The binder covered a long helical face of the flagellar FliJ protein from Saliterribacillus persicus, where a strip of aliphatic and aromatic side chains is bordered by glutamates and other polar residues. The starting design was a 66-residue minibinder that met this face with two helices.

Target sequence: MMAKEMVYEKILSFRETEKNEAQMHYQTSMEKFEAVALKLVDLLQKKEKYEEQYYRYLERNTDVSTINMYYNYLRKIEEDISQVQRKVNKARDDMNKKQDHLTTQHVEVKKIEKIIDRKRLQLLEHEEFEERKMMDDISTRQFLGNKGRG

Starting binder: SPSPAERRKAILAAAPSALADFTRARRELKRRHDDGDDDDEDVNDEIFARIPRGFNLTMFFFELLL

Computed backbone of the complex, before any changes:
């Protein structure tokens, strides 16, 4: 009984280590997503600002050189947005995979914890049964001894 | 009702706050893990329930380009 419990405790420790590693990978994947998502937001805000300026310059009949400068810069921003959008999508997908892996590791830890708890309960029930049996044996001996001349 | 352009502008204006909420939820999840309070996956899901998992900028990107 004790040797089997020690085996399950070692399996639990191993599974907890795997869960902790999965948690770390999930945290790292979330941090990566935060970084690329912030970059995308910054680019989108920049695009909004320069589009407003571009249309204001068009309304004012600003010279062609200035208009072309804004147009070329907006085109560069749009190219950057496309690239970062793909990185955001990849980071989101990786983060979802890491979460699923972590969920699996949580389930594995809970399975082992349940086995350990069931074994502990079985041991307590066995000890209570053996204690009751011993107390019954003691009472029988005391009863028979007291009645020996009676 | 808001036009598509007005909706995109509102979403973009809210995006920094949404990312801050995501970061707060991530830190809370790590704190619960470090403290050993992470046994209940339903509570972990509730922490992220109000934040889009992975913050879906794909729809936002398509609306801004069209």
């Amino acid at each position: 009984m004790m040797a089997k419990e020690m085996v399950y405790e070692k399996i639990l420790s191993f599974r907890e280590t795997e869960k902790n590693e999965a948690q770390m990978h999930y945290q790292t994947s979330m941090e990566k997503f935060e970084a690329v998502a912030l970059k995308l937001v910054d680019l989108l805000q920049k695009k909004e600002k320069y589009e407003e300026q571009y249309y204001r310059y068009l309304e004012r009949n600003t010279d062609v050189s200035t208009i072309n400068m804004y147009y070329n810069y907006l085109r560069k921003i749009e190219e950057d947005i496309s690239q970062v959008q793909r990185k955001v999508n990849k980071a989101r997908d990786d983060m979802n995979k890491k979460q699923d892996h972590l969920t699996t590791q949580h389930v594995e830890v809970k399975k082992i914890e349940k086995i350990i708890d069931r074994k502990r309960l079985q041991l307590l029930e066995h000890e209570e049964f053996e204690e009751r049996k011993m107390m019954d044996d003691i009472s029988t001996r005391q009863f028979l001894g007291n009645k020996g001349r009676g | 009702s808001p036009s598509p352009a007005e909706r995109r502008k509102a979403i973009l204006a809210a995006a920094p706050s949404a990312l801050a909420d995501f970061t707060r939820a991530r830190r809370e999840l790590k704190r619960r893990h470090d403290d050993g309070d992470d046994d209940d996956e339903d509570v972990n899901d509730e922490i992220f329930a109000r934040i889009p998992r992975g913050f879906n900028l794909t729809m936002f990107f398509f609306e801004l380009l069209l």

All structures and changes in binding were computed by structure prediction, and none was measured experimentally. Each mutant was made from, and compared with, the best design at that point, called the template.

## Mutant 1: H33W

The substitution evaluated was H33W, in helix 1, and the mutant was predicted to bind about as tightly as the template. Trp33 kept the histidine's hydrogen bond to target Asn20 and its contact with Gln23, and also reached Lys19 and Leu102. Losses elsewhere, including binder Phe48 against target Met30, may have offset these gains. The template was retained.

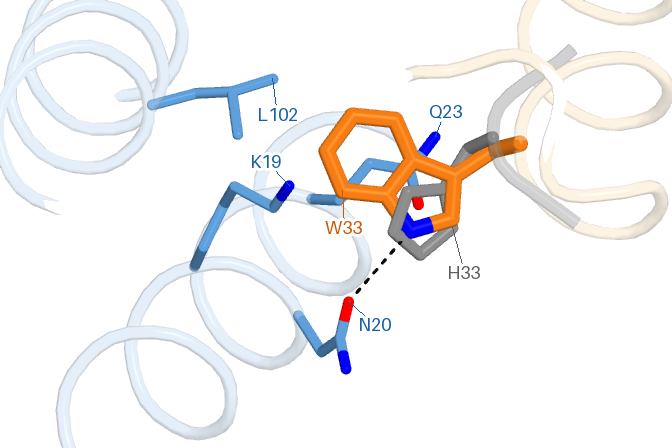
H33W, with the old side chain in gray, the new one in orange, and target Lys19, Asn20, Gln23 and Leu102 in blue. The close-ups each come from a single predicted structure, whose polar contacts are dashed; some don't hold up in repeat predictions, and the text doesn't count them.

## Mutant 2: L29W

L29W was predicted to impair binding and was not kept. Leu29, in helix 1, rested on target Tyr26, while tryptophan also reached Gln23, Met30 and Leu102. However, binder Arg26 lost its backbone hydrogen bond to target Gln27 and its packing against Glu34, suggesting that the bulky ring disturbed its neighbours.

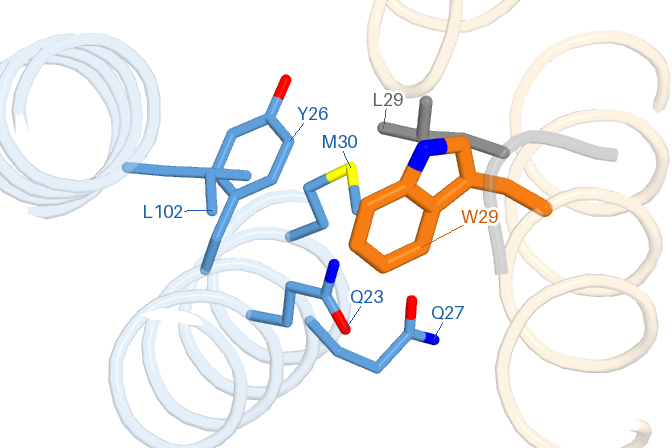
L29W beside target Gln23, Tyr26, Gln27, Met30 and Leu102.

## Mutant 3: P16A

The P16A variant was predicted to bind far more tightly and became the template. Pro16 had lain against target Val41, which alanine only grazed. The binder shifted, bringing its Arg8 into a salt bridge with target Glu48 and its Leu12 onto target Val41. Proline lacks the amide hydrogen needed for helical hydrogen bonding, so its removal plausibly let helix 1 settle better along the target.

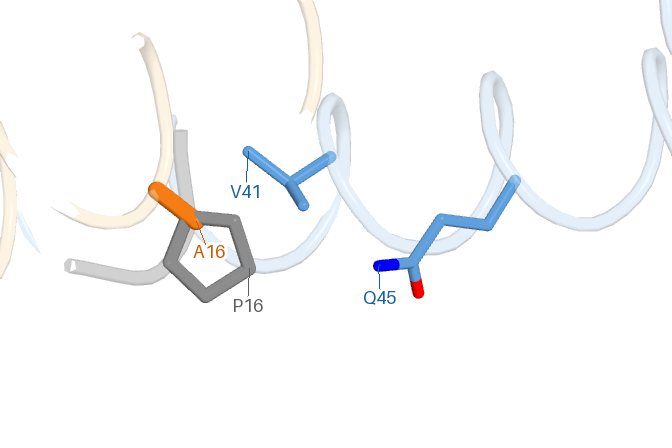
P16A beside target Val41 and Gln45.

## Mutant 4: R8H/F48V/L66T

Relative to the template, R8H/F48V/L66T was expected to bind far worse, and it was discarded. In helix 1, His8 lost the arginine's salt bridges to target Glu48 and Glu51. In helix 2, Val48 could not reproduce the phenylalanine's packing against target Tyr26 and Leu102, and terminal Thr66 left target Gln85. The pose shifted, and any of these losses could have contributed.

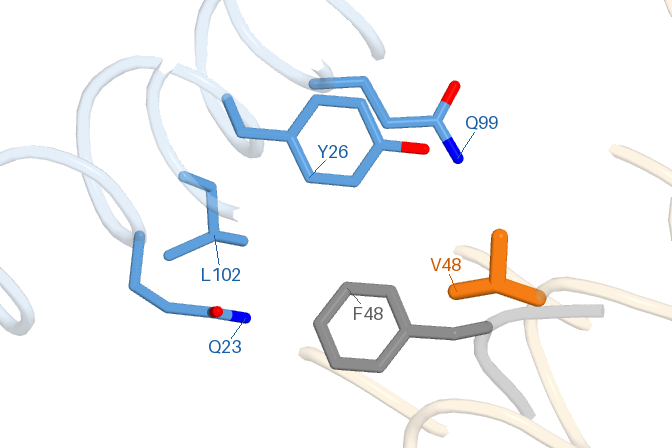
F48V beside target Gln23, Tyr26, Gln99 and Leu102.

## Mutant 5: H33W

H33W was evaluated again, now alongside Ala16, and predicted binding roughly matched that of the template, which stayed in place. His33 had contacted target Asn20 and Gln23, whereas tryptophan contacted Gln23 alone. A larger ring by itself thus offered no evident advantage in either background.

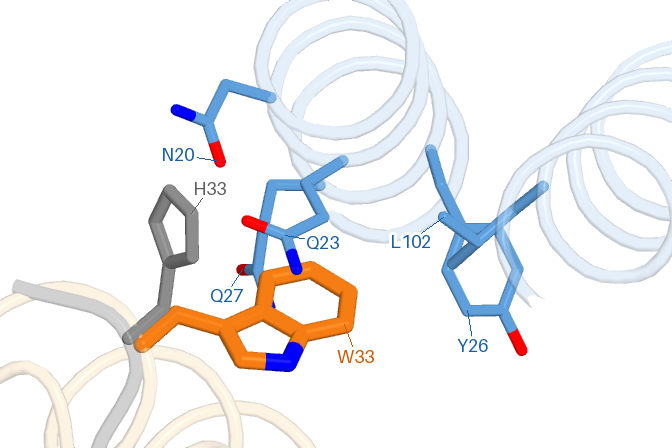
H33W beside target Asn20, Gln23, Tyr26, Gln27 and Leu102.

## Mutant 6: R8S/F22Y/L65I

R8S/F22Y/L65I severely impaired predicted binding and was dropped. The binder could not be placed reliably, so its new contacts were unknown. In the template, Arg8 paired with target Glu48 and Glu51, Phe22 of helix 1 sat among target Met30, Phe33, Glu34 and Met95, and Leu65 of helix 2 met target Leu44. Lost charge pairing or a hydroxyl forced into a largely nonpolar site could have been responsible.

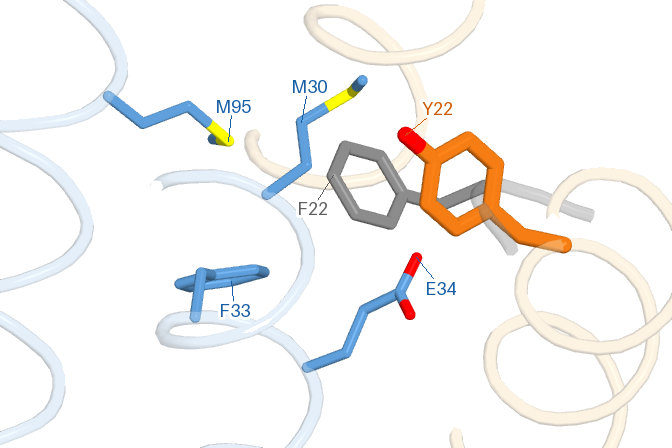
F22Y with target Met30, Phe33, Glu34 and Met95.

## Mutant 7: F62I

The F62I variant was expected to bind about as tightly as the template and was not adopted. Phe62, in helix 2, covered target Ala37, Leu40, Val41 and Val88, while isoleucine kept only Leu40 and Val41. A new salt bridge from binder Glu63 to target Arg92 may have helped compensate for the smaller hydrophobic side chain.

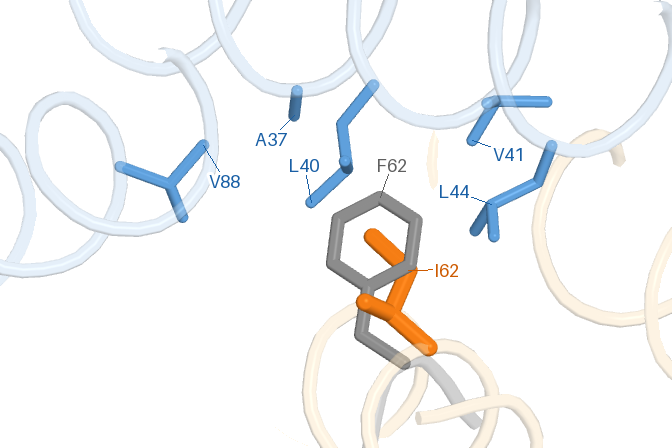
F62I beside target Ala37, Leu40, Val41, Leu44 and Val88.

## Mutant 8: A16P/H33F/D35N

Compared with the template, A16P/H33F/D35N was predicted to bind far worse and was rejected. All three sites lie in helix 1. Phe33 added contact with target Met24, and position 35 had no stable partner before or after. With proline restored, the pose shifted, separating binder Arg8 from target Glu48 and binder Leu12 from target Val41. This reversed the contact gains of P16A, although the proline's role was not isolated.

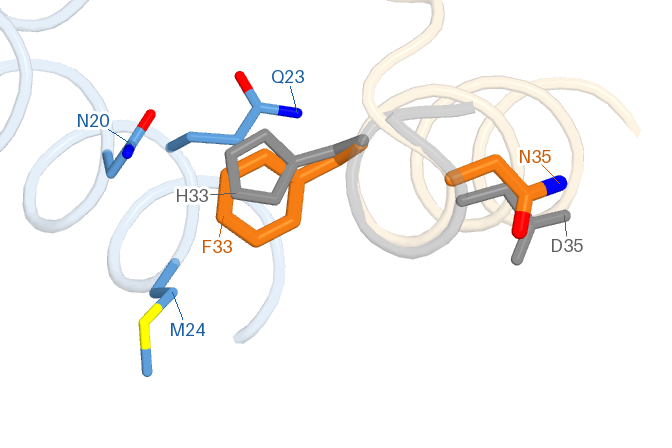
H33F and D35N with target Asn20, Gln23 and Met24.

## Mutant 9: I11S/H33F/D35N

Evaluation of I11S/H33F/D35N gave a far looser predicted binder, leaving the template unchanged. Positions 11 and 35, in helix 1, made no lasting target contact, and Phe33 again added target Met24, so direct contacts did not explain the result. The pose shifted, pulling binder Ile51 off target Met30 and binder Phe55 off target Arg92. The shared H33F/D35N pair may have harmed both this mutant and the previous one.

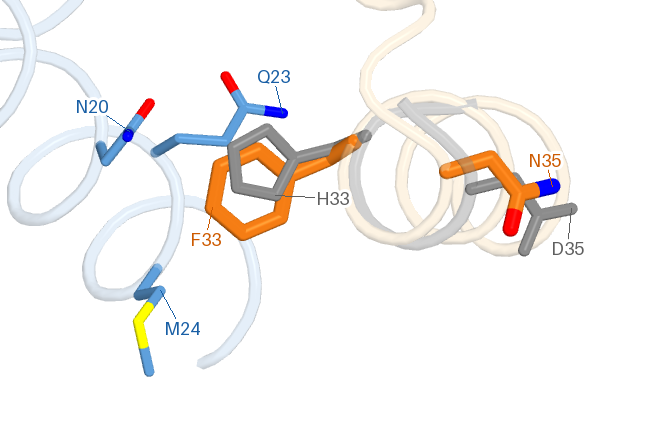
H33F and D35N near target Asn20, Gln23 and Met24.

## Mutant 10: A14G

A14G made no appreciable difference to predicted binding and was not carried forward. Neither residue engaged the target from this helix 1 position. Glycine usually destabilizes helices but appeared tolerated here, although binder Leu65 lost contact with target Leu44.

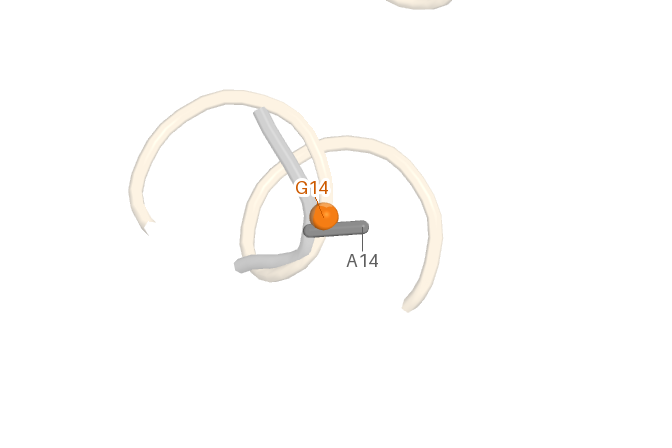
A14G, with no target residue near enough to be drawn.

## Mutant 11: T23V/F48Y/L66I

The T23V/F48Y/L66I variant was modelled as binding about as tightly as the template, which was retained. Val23, in helix 1, stayed against target Glu34 without the threonine's hydrogen bond, while binder Arg27 formed a possibly compensating salt bridge to that glutamate. Tyr48 kept target Tyr26 but not Leu102, and Ile66 preserved the contact with target Gln85.

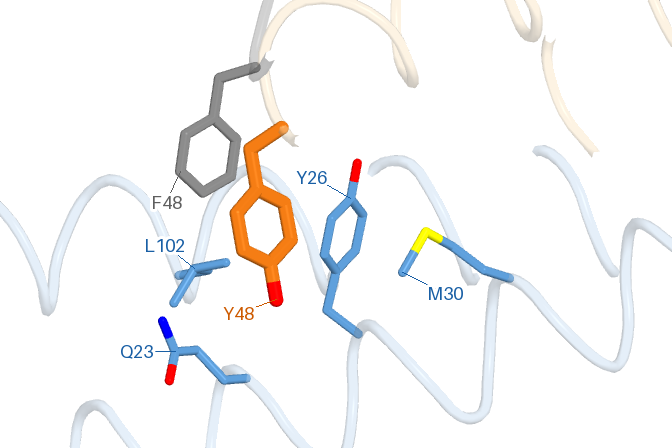
F48Y beside target Gln23, Tyr26, Met30 and Leu102.

## Mutant 12: K9E/F22Y/L66I

Relative to the template, K9E/F22Y/L66I was expected to bind far worse and was set aside. No dependable complex emerged. Lys9, in helix 1, had formed a salt bridge with target Glu52, which a glutamate would be expected to repel. L66I had been tolerated in mutant 11, whereas F22Y had now twice accompanied an unreliable pose, making the tyrosine suspect without establishing it as the cause.

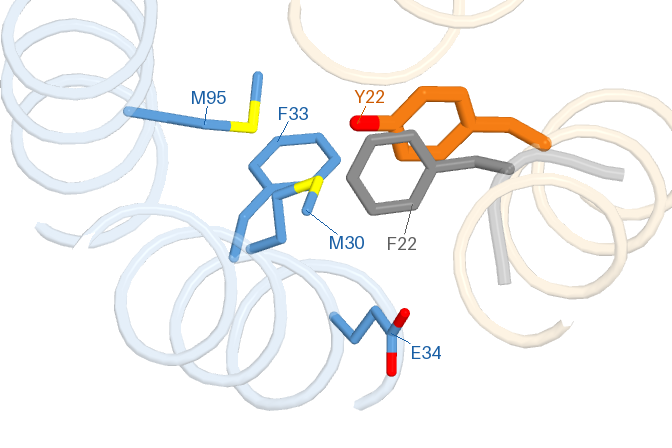
F22Y laid onto the template's pose, with target Met30, Phe33, Glu34 and Met95.

## Mutant 13: L19T/R26M/T58S

When L19T/R26M/T58S was evaluated, predicted binding was far weaker, and the mutant was discarded. Its position on the target was uncertain. In the template's helix 1, Leu19 lay against target Ala37 and Leu38, and Arg26 paired with target Glu31 and Glu34. Thr58 of helix 2 only brushed target Phe33. Reduced hydrophobic cover and lost charge pairing were both plausible causes.

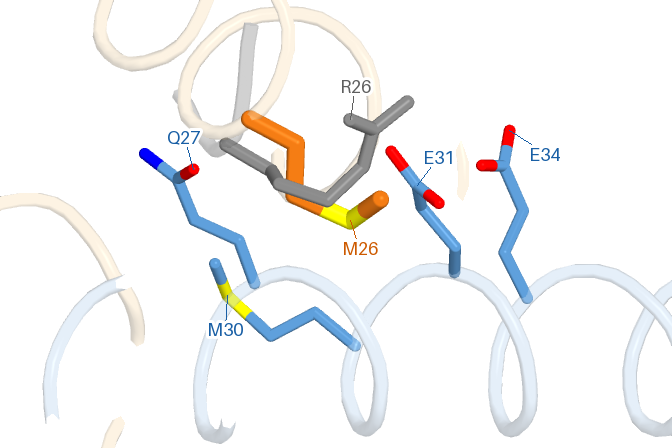
R26M with target Gln27, Met30, Glu31 and Glu34.

## Mutant 14: L12H/F55Y/F62L

L12H/F55Y/F62L was predicted to weaken binding greatly and was not kept. Leu12 had contacted target Val41, Leu44 and Gln45, while histidine kept Leu44 and hydrogen-bonded to Glu48. In helix 2, Tyr55 lost the phenylalanine's hold on target Phe33, Arg92 and Met95, and Leu62 had no stable contact either. This suggested that part of helix 2 had disengaged from the hydrophobic strip.

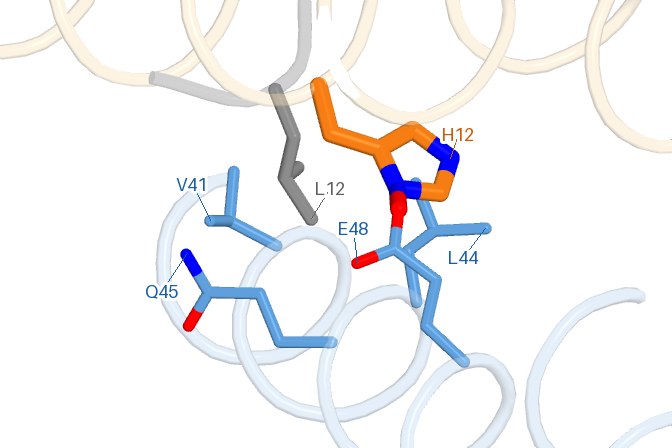
L12H beside target Val41, Leu44, Gln45 and Glu48.

## Mutant 15: R8Y/L19V/I51W

The R8Y/L19V/I51W variant was predicted to bind far less tightly and was dropped. Tyr8 hydrogen-bonded to the backbone of target Leu44 but lacked the arginine's salt bridges. Val19 kept target Leu38 and lost Ala37, while Trp51, in helix 2, gave up the isoleucine's contact with target Met30. The pose shifted, and the individual effects could not be separated.

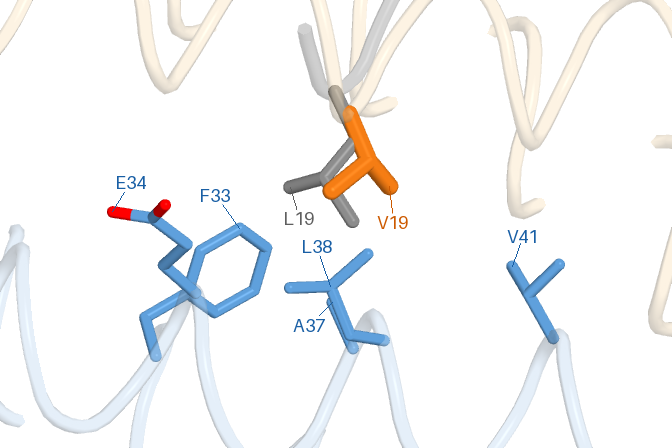
L19V beside target Phe33, Glu34, Ala37, Leu38 and Val41.

## Mutant 16: T23I/H33W/F55M

Compared with the template, T23I/H33W/F55M was predicted to bind better, and it became the new template. Ile23 gave up the hydrogen bond to target Glu34 but lay against both Glu34 and Leu38. Trp33 extended from target Asn20 and Gln23 to Met24 and Gln27, and Met55 preserved the contacts with target Phe33, Arg92 and Met95. Binder Pro52 and Met59 newly reached target Gln99 and Arg92, respectively. Broader packing plausibly explained the gain. Because H33W alone had been neutral, the benefit probably required at least one of the other substitutions.

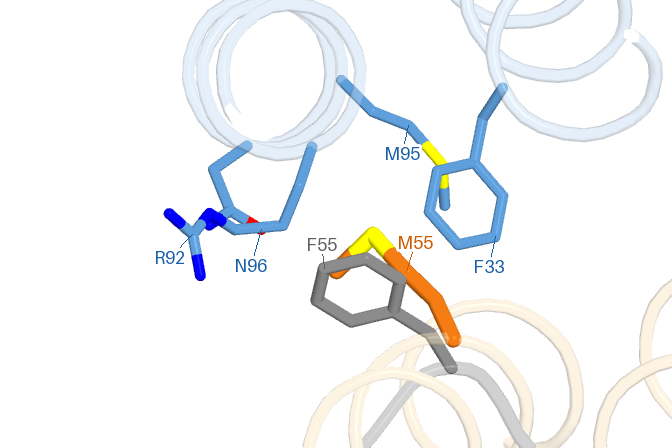
F55M beside target Phe33, Arg92, Met95 and Asn96.

## Mutant 17: R26F

With R26F under evaluation, the computed binding was about as tight as that of the template, which was retained. Phenylalanine lost the salt bridges to target Glu31 and Glu34 but lay across Gln27, Met30 and Glu31. Binder Arg27 took up a salt bridge to target Glu34, which may explain why the charge at position 26 was dispensable here.

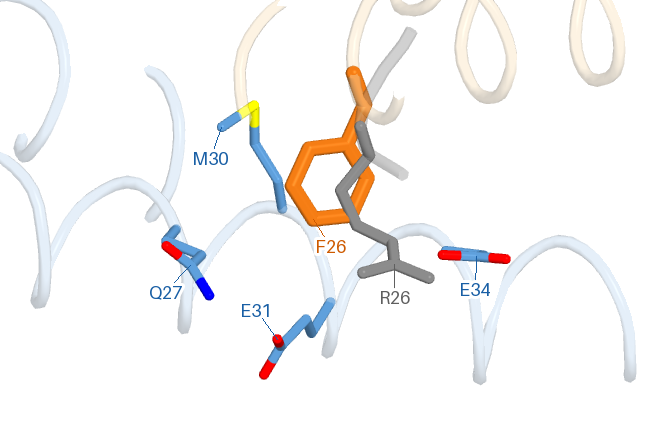
R26F beside target Gln27, Met30, Glu31 and Glu34.

## Mutant 18: K9Y/I23D/M59F

K9Y/I23D/M59F was expected to impair binding severely and was rejected. The mutant had no trustworthy placement. Tyr9 removed the charge that paired with target Glu52, and Asp23 put a negative charge where isoleucine had met target Glu34 and Leu38. Phe59 replaced a flexible helix 2 methionine fitted among target Phe33, Val88 and Arg92. Repulsion from Glu34 was one plausible, unisolated cause.

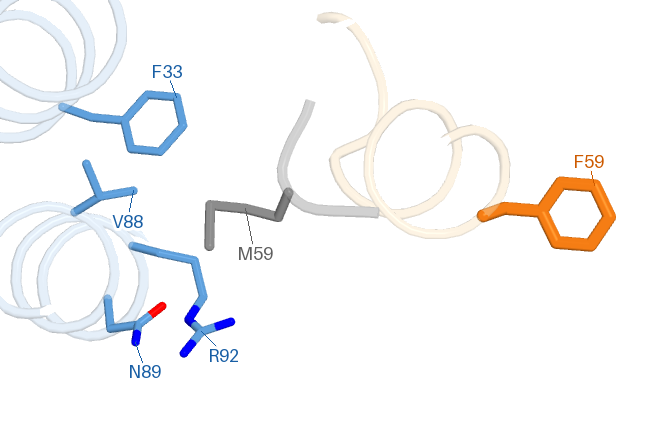
M59F laid onto the template's pose, with target Phe33, Val88, Asn89 and Arg92.

## Mutant 19: F22P

The F22P variant was predicted to bind less tightly and was not adopted. Phe22 had contacted target Met30, Phe33, Glu34 and Met95, whereas proline reached only Met30. The loss probably reflected an underfilled hydrophobic site, perhaps compounded by strain from a proline within helix 1.

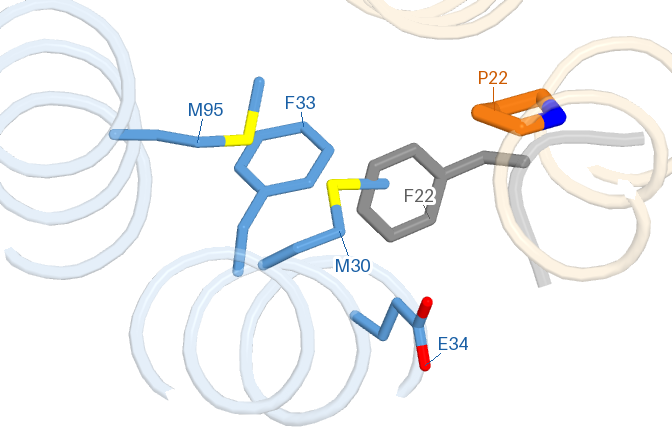
F22P beside target Met30, Phe33, Glu34 and Met95.

## Final design and target preferences

The best design was mutant 16, which carried P16A/T23I/H33W/F55M relative to the start. It was predicted to bind far better than the starting binder, with a confidently modelled interface.

Final binder: SPSPAERRKAILAAAASALADFIRARRELKRRWDDGDDDDEDVNDEIFARIPRGMNLTMFFFELLL

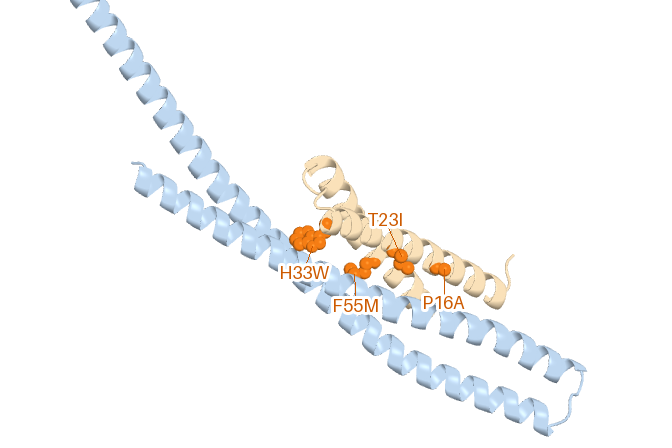
The final complex, with the target in pale blue, the binder in pale orange and side chains that differ from the start as orange spheres.

The predictions favored a binder that covers the target's hydrophobic strip with both helices. In helix 1, Leu12, Leu19, Phe22 and Ile23 lay along the target from Leu44 to Met30, with Phe22 also reaching target Met95. In helix 2, Phe48 and Ile51 covered target Tyr26, Leu102 and Met30, while Met55, Met59 and Phe62 covered the region around target Phe33, Val41, Val88 and Arg92. These binder positions suited nonpolar side chains, with some latitude, including isoleucine at 62 and tyrosine at 48.

At the edge of the strip, the predictions favored positive residues at binder positions 8 and 9, facing target Glu48, Glu51 and Glu52, although these were changed only in combinations. Binder position 26 accepted arginine or phenylalanine, and position 33 histidine or tryptophan. Single substitutions argued against proline at binder positions 16 and 22 and tryptophan at 29. Combined substitutions argued, less conclusively, against acidic residues at 9 and 23, tyrosine at 22 and 55, smaller side chains at 19 and 48, and the H33F/D35N pair.